# Reshaping a nanobody against a putative pterin-4-alpha-carbinolamine dehydratase

Our target is a putative pterin-4-alpha-carbinolamine dehydratase, or possibly one domain of it: MAIPSPLTDAERARLPEVLPDWSVVEGRDAIQRTYRFADFSTAWAFMSRGALSAEQLGHHPEWFNVYNRVEVVLTTHDCGGLSELDVALARALDTFARPLVEPAD

Our starting binder is a 118-residue nanobody: QVKLEESGGGLVQAGGSLRLSCAASGRTSSILVMGWFRQTPGKERELVAAIGWRSSSTHYADSVKGRFTISRDNAKSTVYLQMNSLKPEDTAVYYCAALPTDSLRYYWGPGTQVTVSS

Modelled complex:
Amino acid sequence: MAIPSPLTDAERARLPEVLPDWSVVEGRDAIQRTYRFADFSTAWAFMSRGALSAEQLGHHPEWFNVYNRVEVVLTTHDCGGLSELDVALARALDTFARPLVEPAD
Amino acid sequence: QVKLEESGGGLVQAGGSLRLSCAASGRTSSILVMGWFRQTPGKERELVAAIGWRSSSTHYADSVKGRFTISRDNAKSTVYLQMNSLKPEDTAVYYCAALPTDSLRYYWGPGTQVTVSS
């Protein structure tokens, strides 16, 4: 419905704190992260949860999967760069990945 | 590529004021945002205040709103943090930070100690 707004300078200042495992895509106002899992089944479980969350949010990643590796790029074409939707989806993906990559004691 | 040098820290009584300065040198044209973080022993550093380098947008942590003011002087490549109504809880090492346009990684200053006594 509403066109997402670009991130403000203040919001961008918080990105290293909020998204410490993400980096900027060279030449684009976009962020990226590569996840590695134990096997394809685990990577697919991550992507499956991610896809459902992306659909609920109405915002979808640029991503690539081979076997246990998932490469994700996030940006918002409607505003020409990063928006709060990119941050929201990135945080959701990190949350889904956490129990699959770093098992509890 | 960007070097940061803080000044203005020290010891002050509760209710007092301090003004921190941070001078940036090197590739300052690539700076998107400058800010101040603080850290107490055993804890992660936390964002206190941030200001856009080309815009006047600002952000403050809830714990310092109304007491701290961030400002900049682009001609001197310097950012300031005016800290008023200081509380013992504000005691920390304060770090100046610069976020370039093409990175999610801050350049950091060496830090300056601020100690607020009751």

The site to watch includes the target's helical residues D9, A10 and R12 through P16, loop residues L19, W22, S23 and V24, and strand residue I31. It offers both charged and nonpolar side chains.

Every structure and outcome here is a model's informed guess, and nothing has been measured. Numbering runs straight along each chain, with no antibody scheme. In each round, a script makes swaps in the incumbent, the best binder so far. We begin with a nanobody that the model cannot reliably place on the target.

## Round 1: S57→M

We trade a small hydroxyl in CDR2, with no established partner, for a long, nonpolar side chain. Computed binding goes down. The pose remains uncertain, so contacts cannot tell us why.

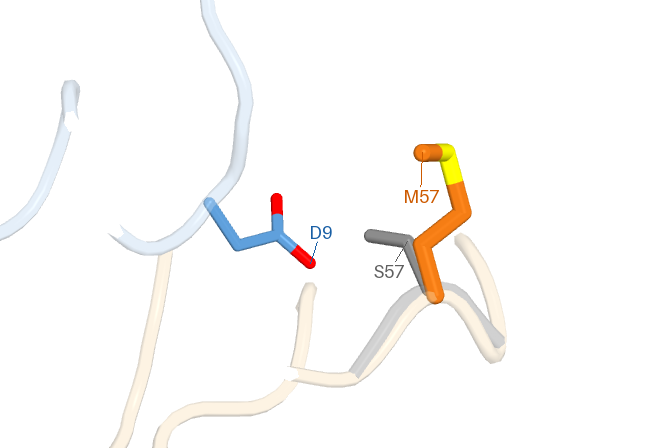
S57→M near target D9, with the old binder overlaid on the new pose, shows the old side chain in gray, the new in orange and target residues in blue. Here and below, any dashes link polar atoms that lie close in one sampled model; the description keeps to bonds found in a majority of the models.

## Round 2: L32→Q + L104→V

Neither leucine has known contacts. The one in CDR1 turns polar, and the one in CDR3 gets shorter. Down goes computed binding, and without a dependable pose we cannot apportion the loss.

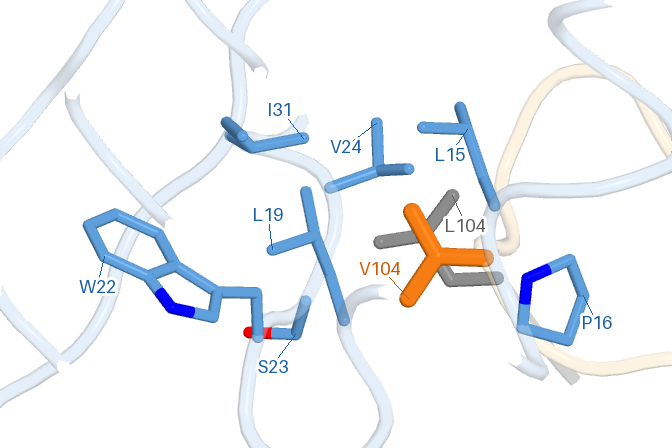
L104→V appears with target L15, W22, V24 and their neighbors.

## Round 3: S55→N

Another CDR2 serine without a known partner becomes a larger amide. Computed binding goes down. Asparagine can still hydrogen-bond, but no clear interface emerges.

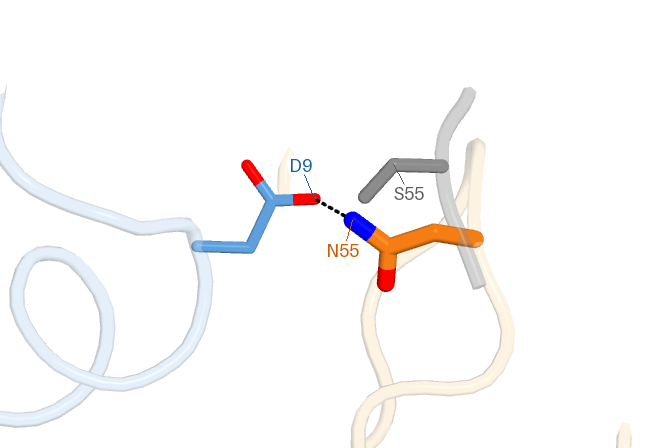
S55→N is shown beside target D9.

## Round 4: Y106→R

In CDR3, an aromatic ring with no assigned contacts gives way to a positive charge. This sends computed binding down, and the binder's position stays unresolved.

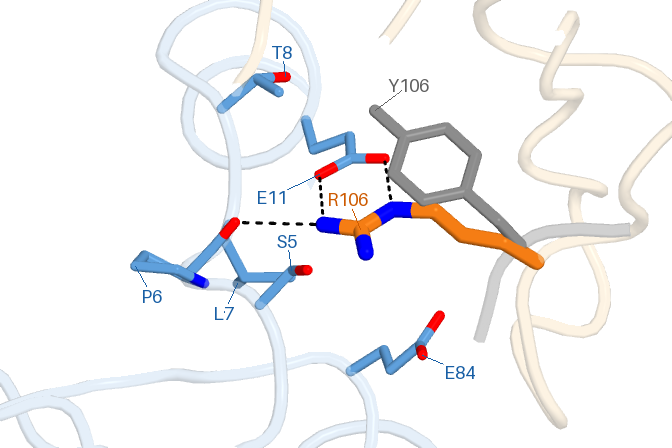
Y106→R is drawn with target residues including L7, E11 and E84, the old binder overlaid on the new pose.

## Round 5: S57→T + S103→D

Two serines, neither with a defined partner, change together: one gains a methyl group, and the other, in CDR3, becomes acidic. Computed binding goes down, with no trustworthy structure to explain it.

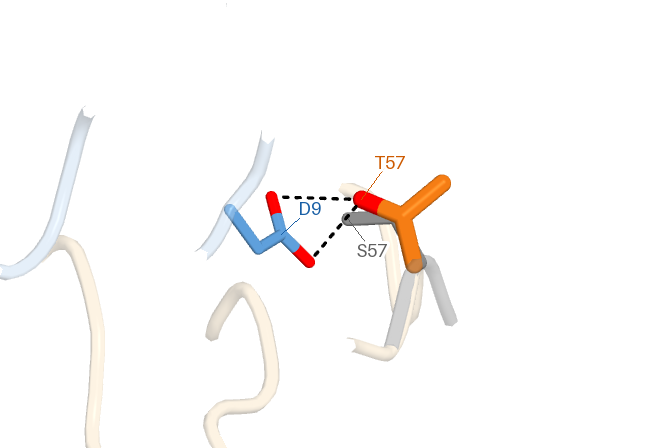
S57→T sits near target D9, the old binder overlaid on the new pose.

## Round 6: S57→A + L99→Y

Now S57 loses its hydroxyl while CDR3's L99 becomes aromatic; neither has contacts we can rely on. For the pair, computed binding goes down. The binder still finds no definite seat.

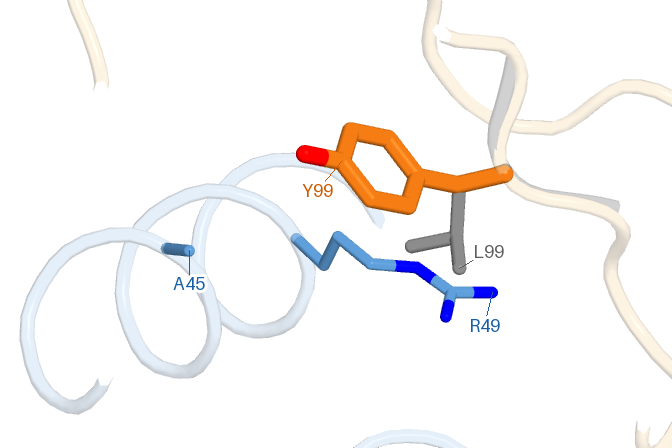
L99→Y appears with target A45 and R49, the old binder overlaid on the new pose.

## Round 7: S103→P + L104→I

At these CDR3 neighbors, whose partners are unknown, proline restricts the backbone and isoleucine moves a branch closer to it. We see computed binding go down, and the placement remains too doubtful to interpret.

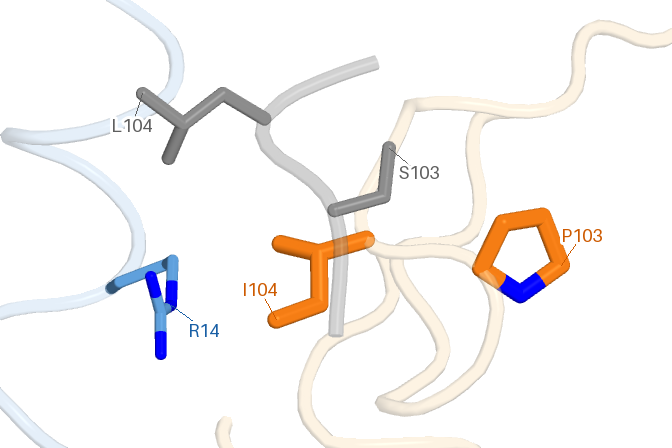
S103→P + L104→I is shown with target R14, the old binder overlaid on the new pose.

## Round 8: R105→I

A CDR3 arginine with no identified partner becomes nonpolar. Computed binding goes down, and removing the charge does nothing to settle the pose.

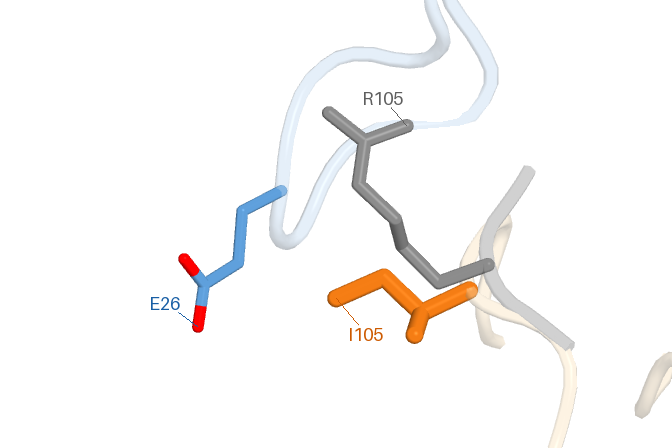
R105→I is drawn near target E26, the old binder overlaid on the new pose.

## Round 9: G52→D

This CDR2 glycine, also without known contacts, acquires an acidic side chain. That takes computed binding down. There is no credible interface to inspect, and the starting sequence remains the incumbent.

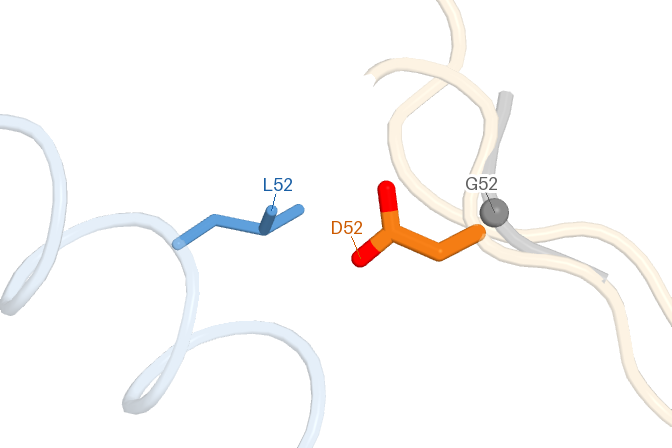
G52→D appears with target L52, the old binder overlaid on the new pose.

## Round 10: M34→V + A50→V

Neither M34 in CDR1 nor A50 in CDR2 has an established contact. Valine shortens the first and enlarges the second. Computed binding goes up sharply, and we have a new incumbent with a well-defined pose.

Binder V50 rests against target A13, while V34 makes no consistent contact. An alanine leaves room on a helix surface, and valine's methyl groups plausibly fill it. V34 might help shape the nanobody from within, so this round cannot divide the credit.

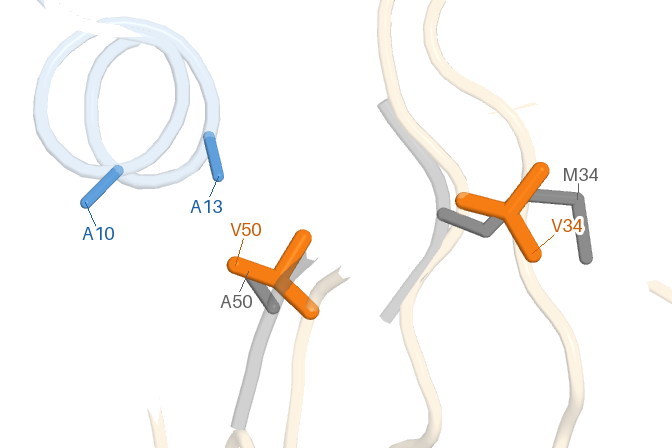
M34→V + A50→V is shown with target A10 and A13.

## Round 11: H59→R + T101→V

Binder H59, in CDR2, lies against target A10, and T101, in CDR3, grazes target V24. One gains length and charge; the other loses its hydroxyl. Computed binding goes down steeply.

The pose becomes uncertain again. Arginine may cover a small alanine less well than a compact ring does, though the valine could equally be responsible.

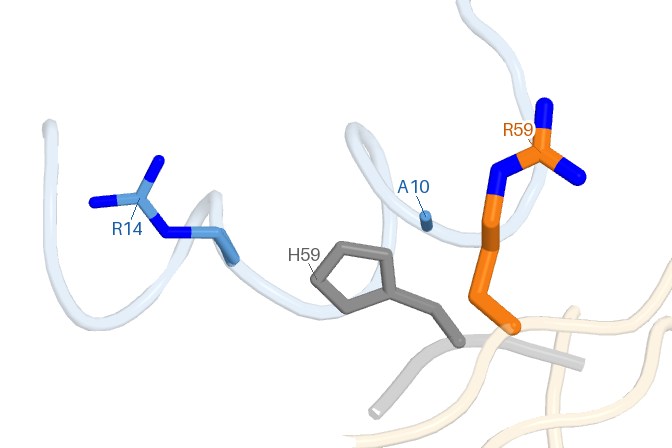
H59→R is drawn with target A10 and R14.

## Round 12: S103→I + L104→I

Binder S103 only brushes target V24, whereas L104 nestles against L15, W22, S23 and V24. Both become isoleucine. Computed binding goes down a long way.

The model can no longer place the binder reliably. Two adjacent side chains branching near the backbone may distort the loop, or the largely nonpolar patch may need leucine's particular shape.

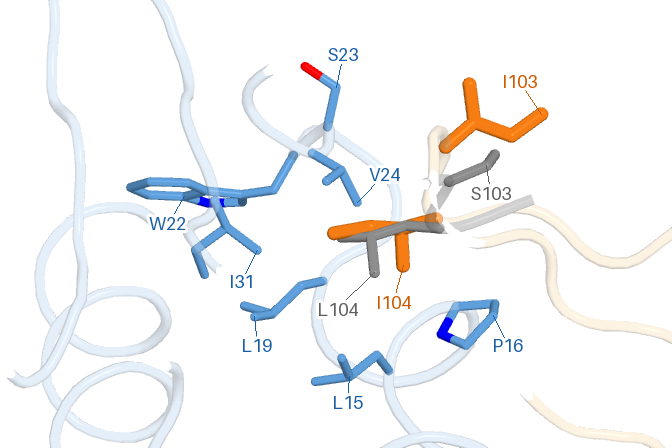
S103→I + L104→I appears with target residues including L15, W22 and V24.

## Round 13: L32→A + S56→G

Binder L32 leans on target R12, while S56, in CDR2, has no lasting contact. Both get smaller. Computed binding goes up, and the incumbent now carries both swaps.

A32 just skims target D9 and R12. Binder L99 picks up packing against R12, although framework L47 loses its contact with target R14. Perhaps trimming position 32 lets R12 settle against CDR3, but glycine's flexibility could also contribute.

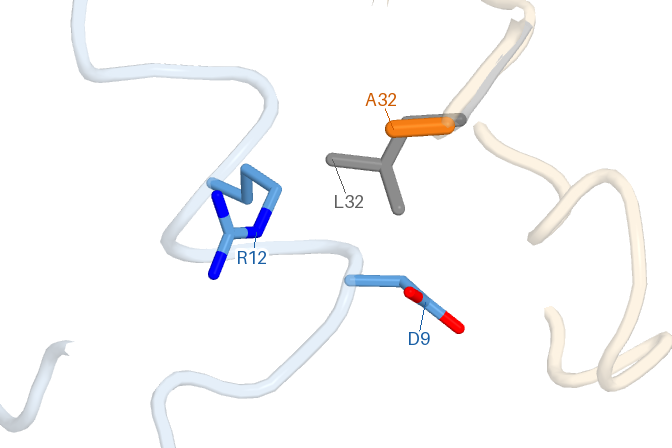
L32→A is shown beside target D9 and R12.

## Round 14: A32→H + T101→P

Binder A32, in light contact with target D9 and R12, gains a ring, while T101, at the edge of V24, becomes proline. The pair drives computed binding far down.

H32 now presses on R12, binder L99 loses that contact, and P101 still only grazes V24. This fits the idea that bulk at 32 competes with L99 for the arginine, though proline may also strain CDR3.

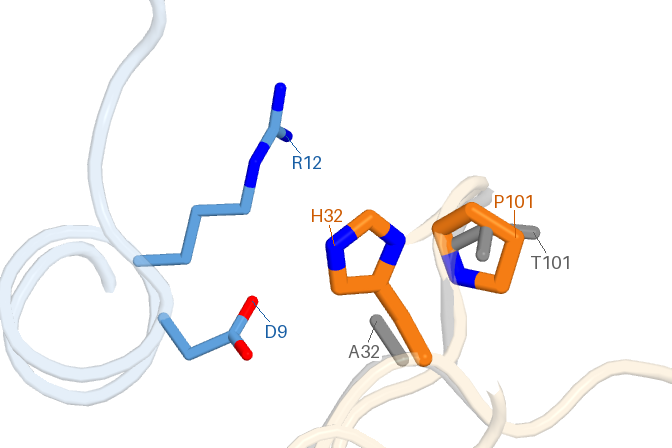
A32→H + T101→P is drawn with target D9 and R12.

## Round 15: S55→H + L99→Q

Binder S55 hydrogen-bonds to target D9, and L99 lies against R12 and P16. We put in a bulky ring and a polar amide, respectively. Computed binding goes down heavily, and the pose loses definition.

Histidine may not reproduce serine's short hydrogen bond, and glutamine is probably a poorer partner for proline's ring and arginine's hydrocarbon stem. Either could account for the loss.

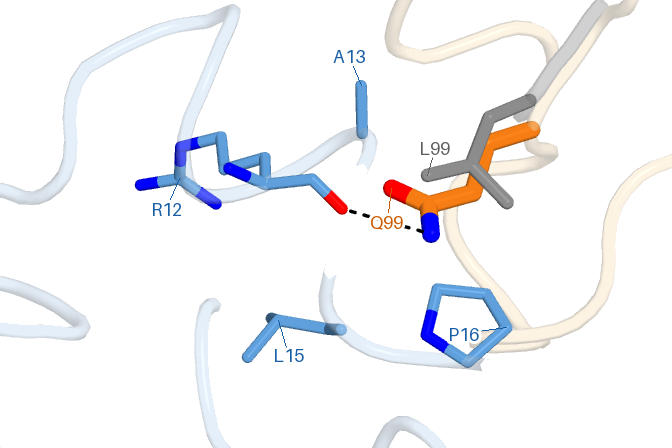
L99→Q appears with target R12, A13, L15 and P16.

## Round 16: D102→T

This CDR3 aspartate makes only glancing contact with target V24, and its replacement is neutral. Up goes computed binding, so T102 joins the incumbent.

Threonine touches V24 just as lightly, while binder L47 regains target R14. The swap stands alone, so it earns the credit, but the local contacts don't explain it. Removing a charge beside a nonpolar patch may lower the cost of shedding water.

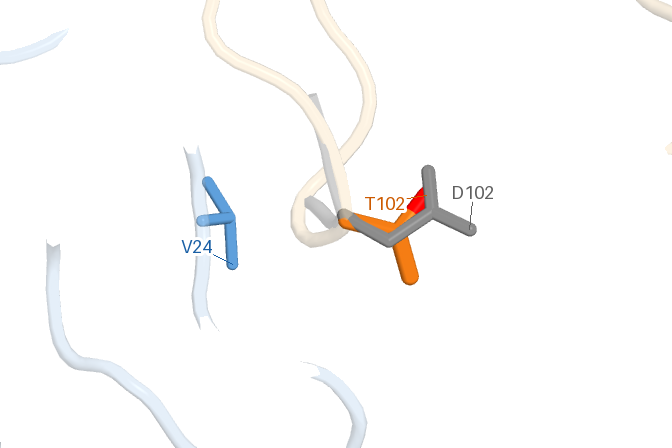
D102→T is shown beside target V24.

## Round 17: V50→A

Binder V50, which sits against target A13, returns to the original alanine, with everything else retained. Computed binding goes down.

A50 hardly reaches A13, and binder L99 loses target R12. This isolates a benefit from valine, probably through snugger packing against the helix. A pose survives, though, so the other accumulated swaps appear able to sustain it.

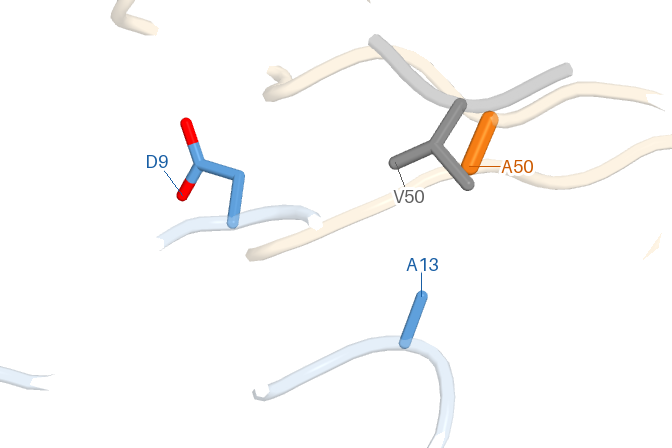
V50→A is drawn with target D9 and A13.

## Round 18: S57→R + R105→F

Binder S57 hydrogen-bonds to target D9, while R105 has no regular partner. They become arginine and phenylalanine, respectively. Computed binding goes down by a wide margin.

You might expect a salt bridge, but R57 merely brushes D9. F105 makes only faint contact with target P16, and binder L47 loses R14. Arginine is probably too long to stand in for serine here, though the second swap may share the blame.

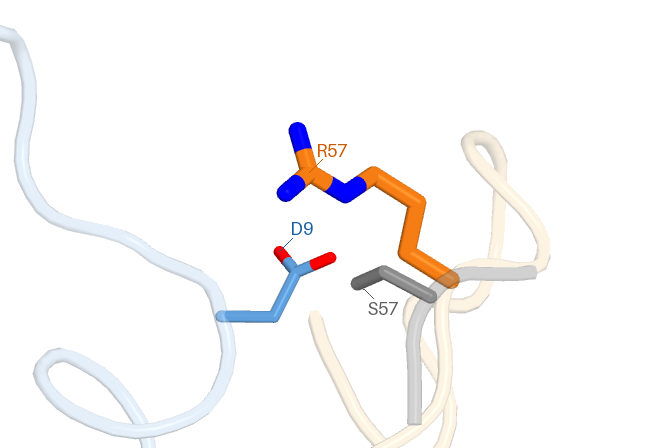
S57→R appears beside target D9.

## Round 19: S103→K + L104→I

Binder S103 skims target V24, and L104 now contacts I31 as well as L15, W22, S23 and V24. In come lysine and isoleucine. We get a large move down in computed binding.

K103 still only grazes V24. I104 keeps L15, W22 and S23 but loses V24 and I31, and binder L47 loses R14. Leucine, branching farther out, seems to cover this patch better, although the added charge may hurt too.

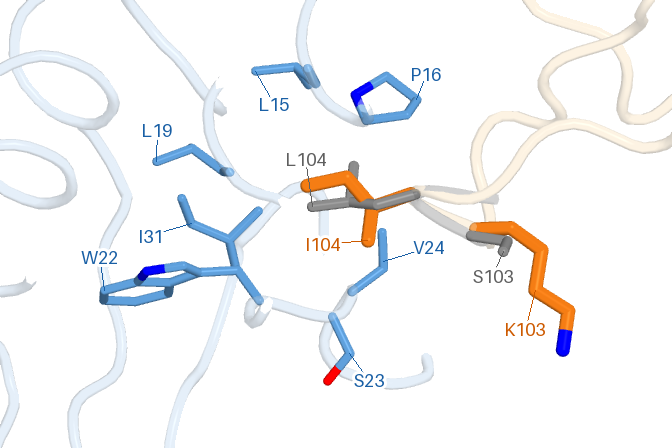
S103→K + L104→I is shown with target residues including L15, W22, V24 and I31.

## What this target wants

The best design is the round 16 incumbent, carrying L32→A + M34→V + A50→V + S56→G + D102→T. Its computed binding is far above the start's, and the model is confident of its interface.

Here is its sequence: QVKLEESGGGLVQAGGSLRLSCAASGRTSSIAVVGWFRQTPGKERELVAVIGWRSGSTHYADSVKGRFTISRDNAKSTVYLQMNSLKPEDTAVYYCAALPTTSLRYYWGPGTQVTVSS

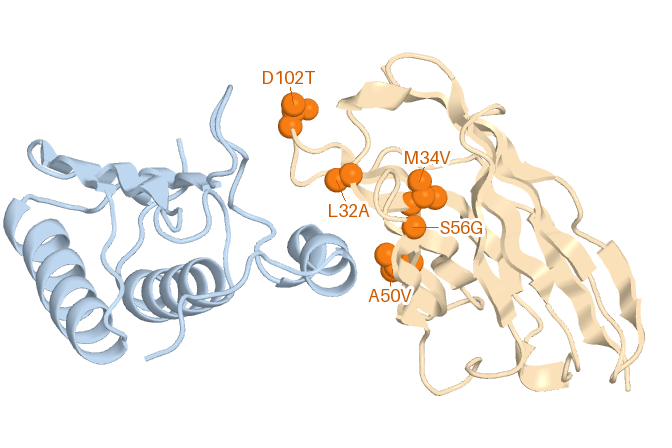
The whole final complex shows the target in pale blue, the binder in pale orange and side chains that differ from the start as orange spheres.

Along the target's helix, the predictions favor close, mostly nonpolar packing. Binder V50 covers A13, where valine does better than alanine. Binder V33 meets D9 and A13, H59 covers A10, L47 reaches R14, and L99 rests on R12 and P16. Binder Y106 packs against A13 and P16 and hydrogen-bonds to A13's backbone, a job suited to a ring bearing a hydroxyl.

For target D9, they favor short hydrogen-bond donors, the serines at binder positions 55 and 57. For the patch formed by target L15, W22, S23, V24 and I31, they favor leucine at 104. Every design replacing one of these three residues fares worse, although some had no reliable pose to begin with, and L104 is never swapped alone.

Around those anchors, the predictions lean toward a small residue at 32 and neutral threonine over aspartate at 102. V34 and G56 come along in successful pairs, with their own contributions unresolved. The changes to avoid, judging largely from paired swaps, are bulk at 32, longer side chains facing D9, a polar replacement for L99, and valine or isoleucine at 104.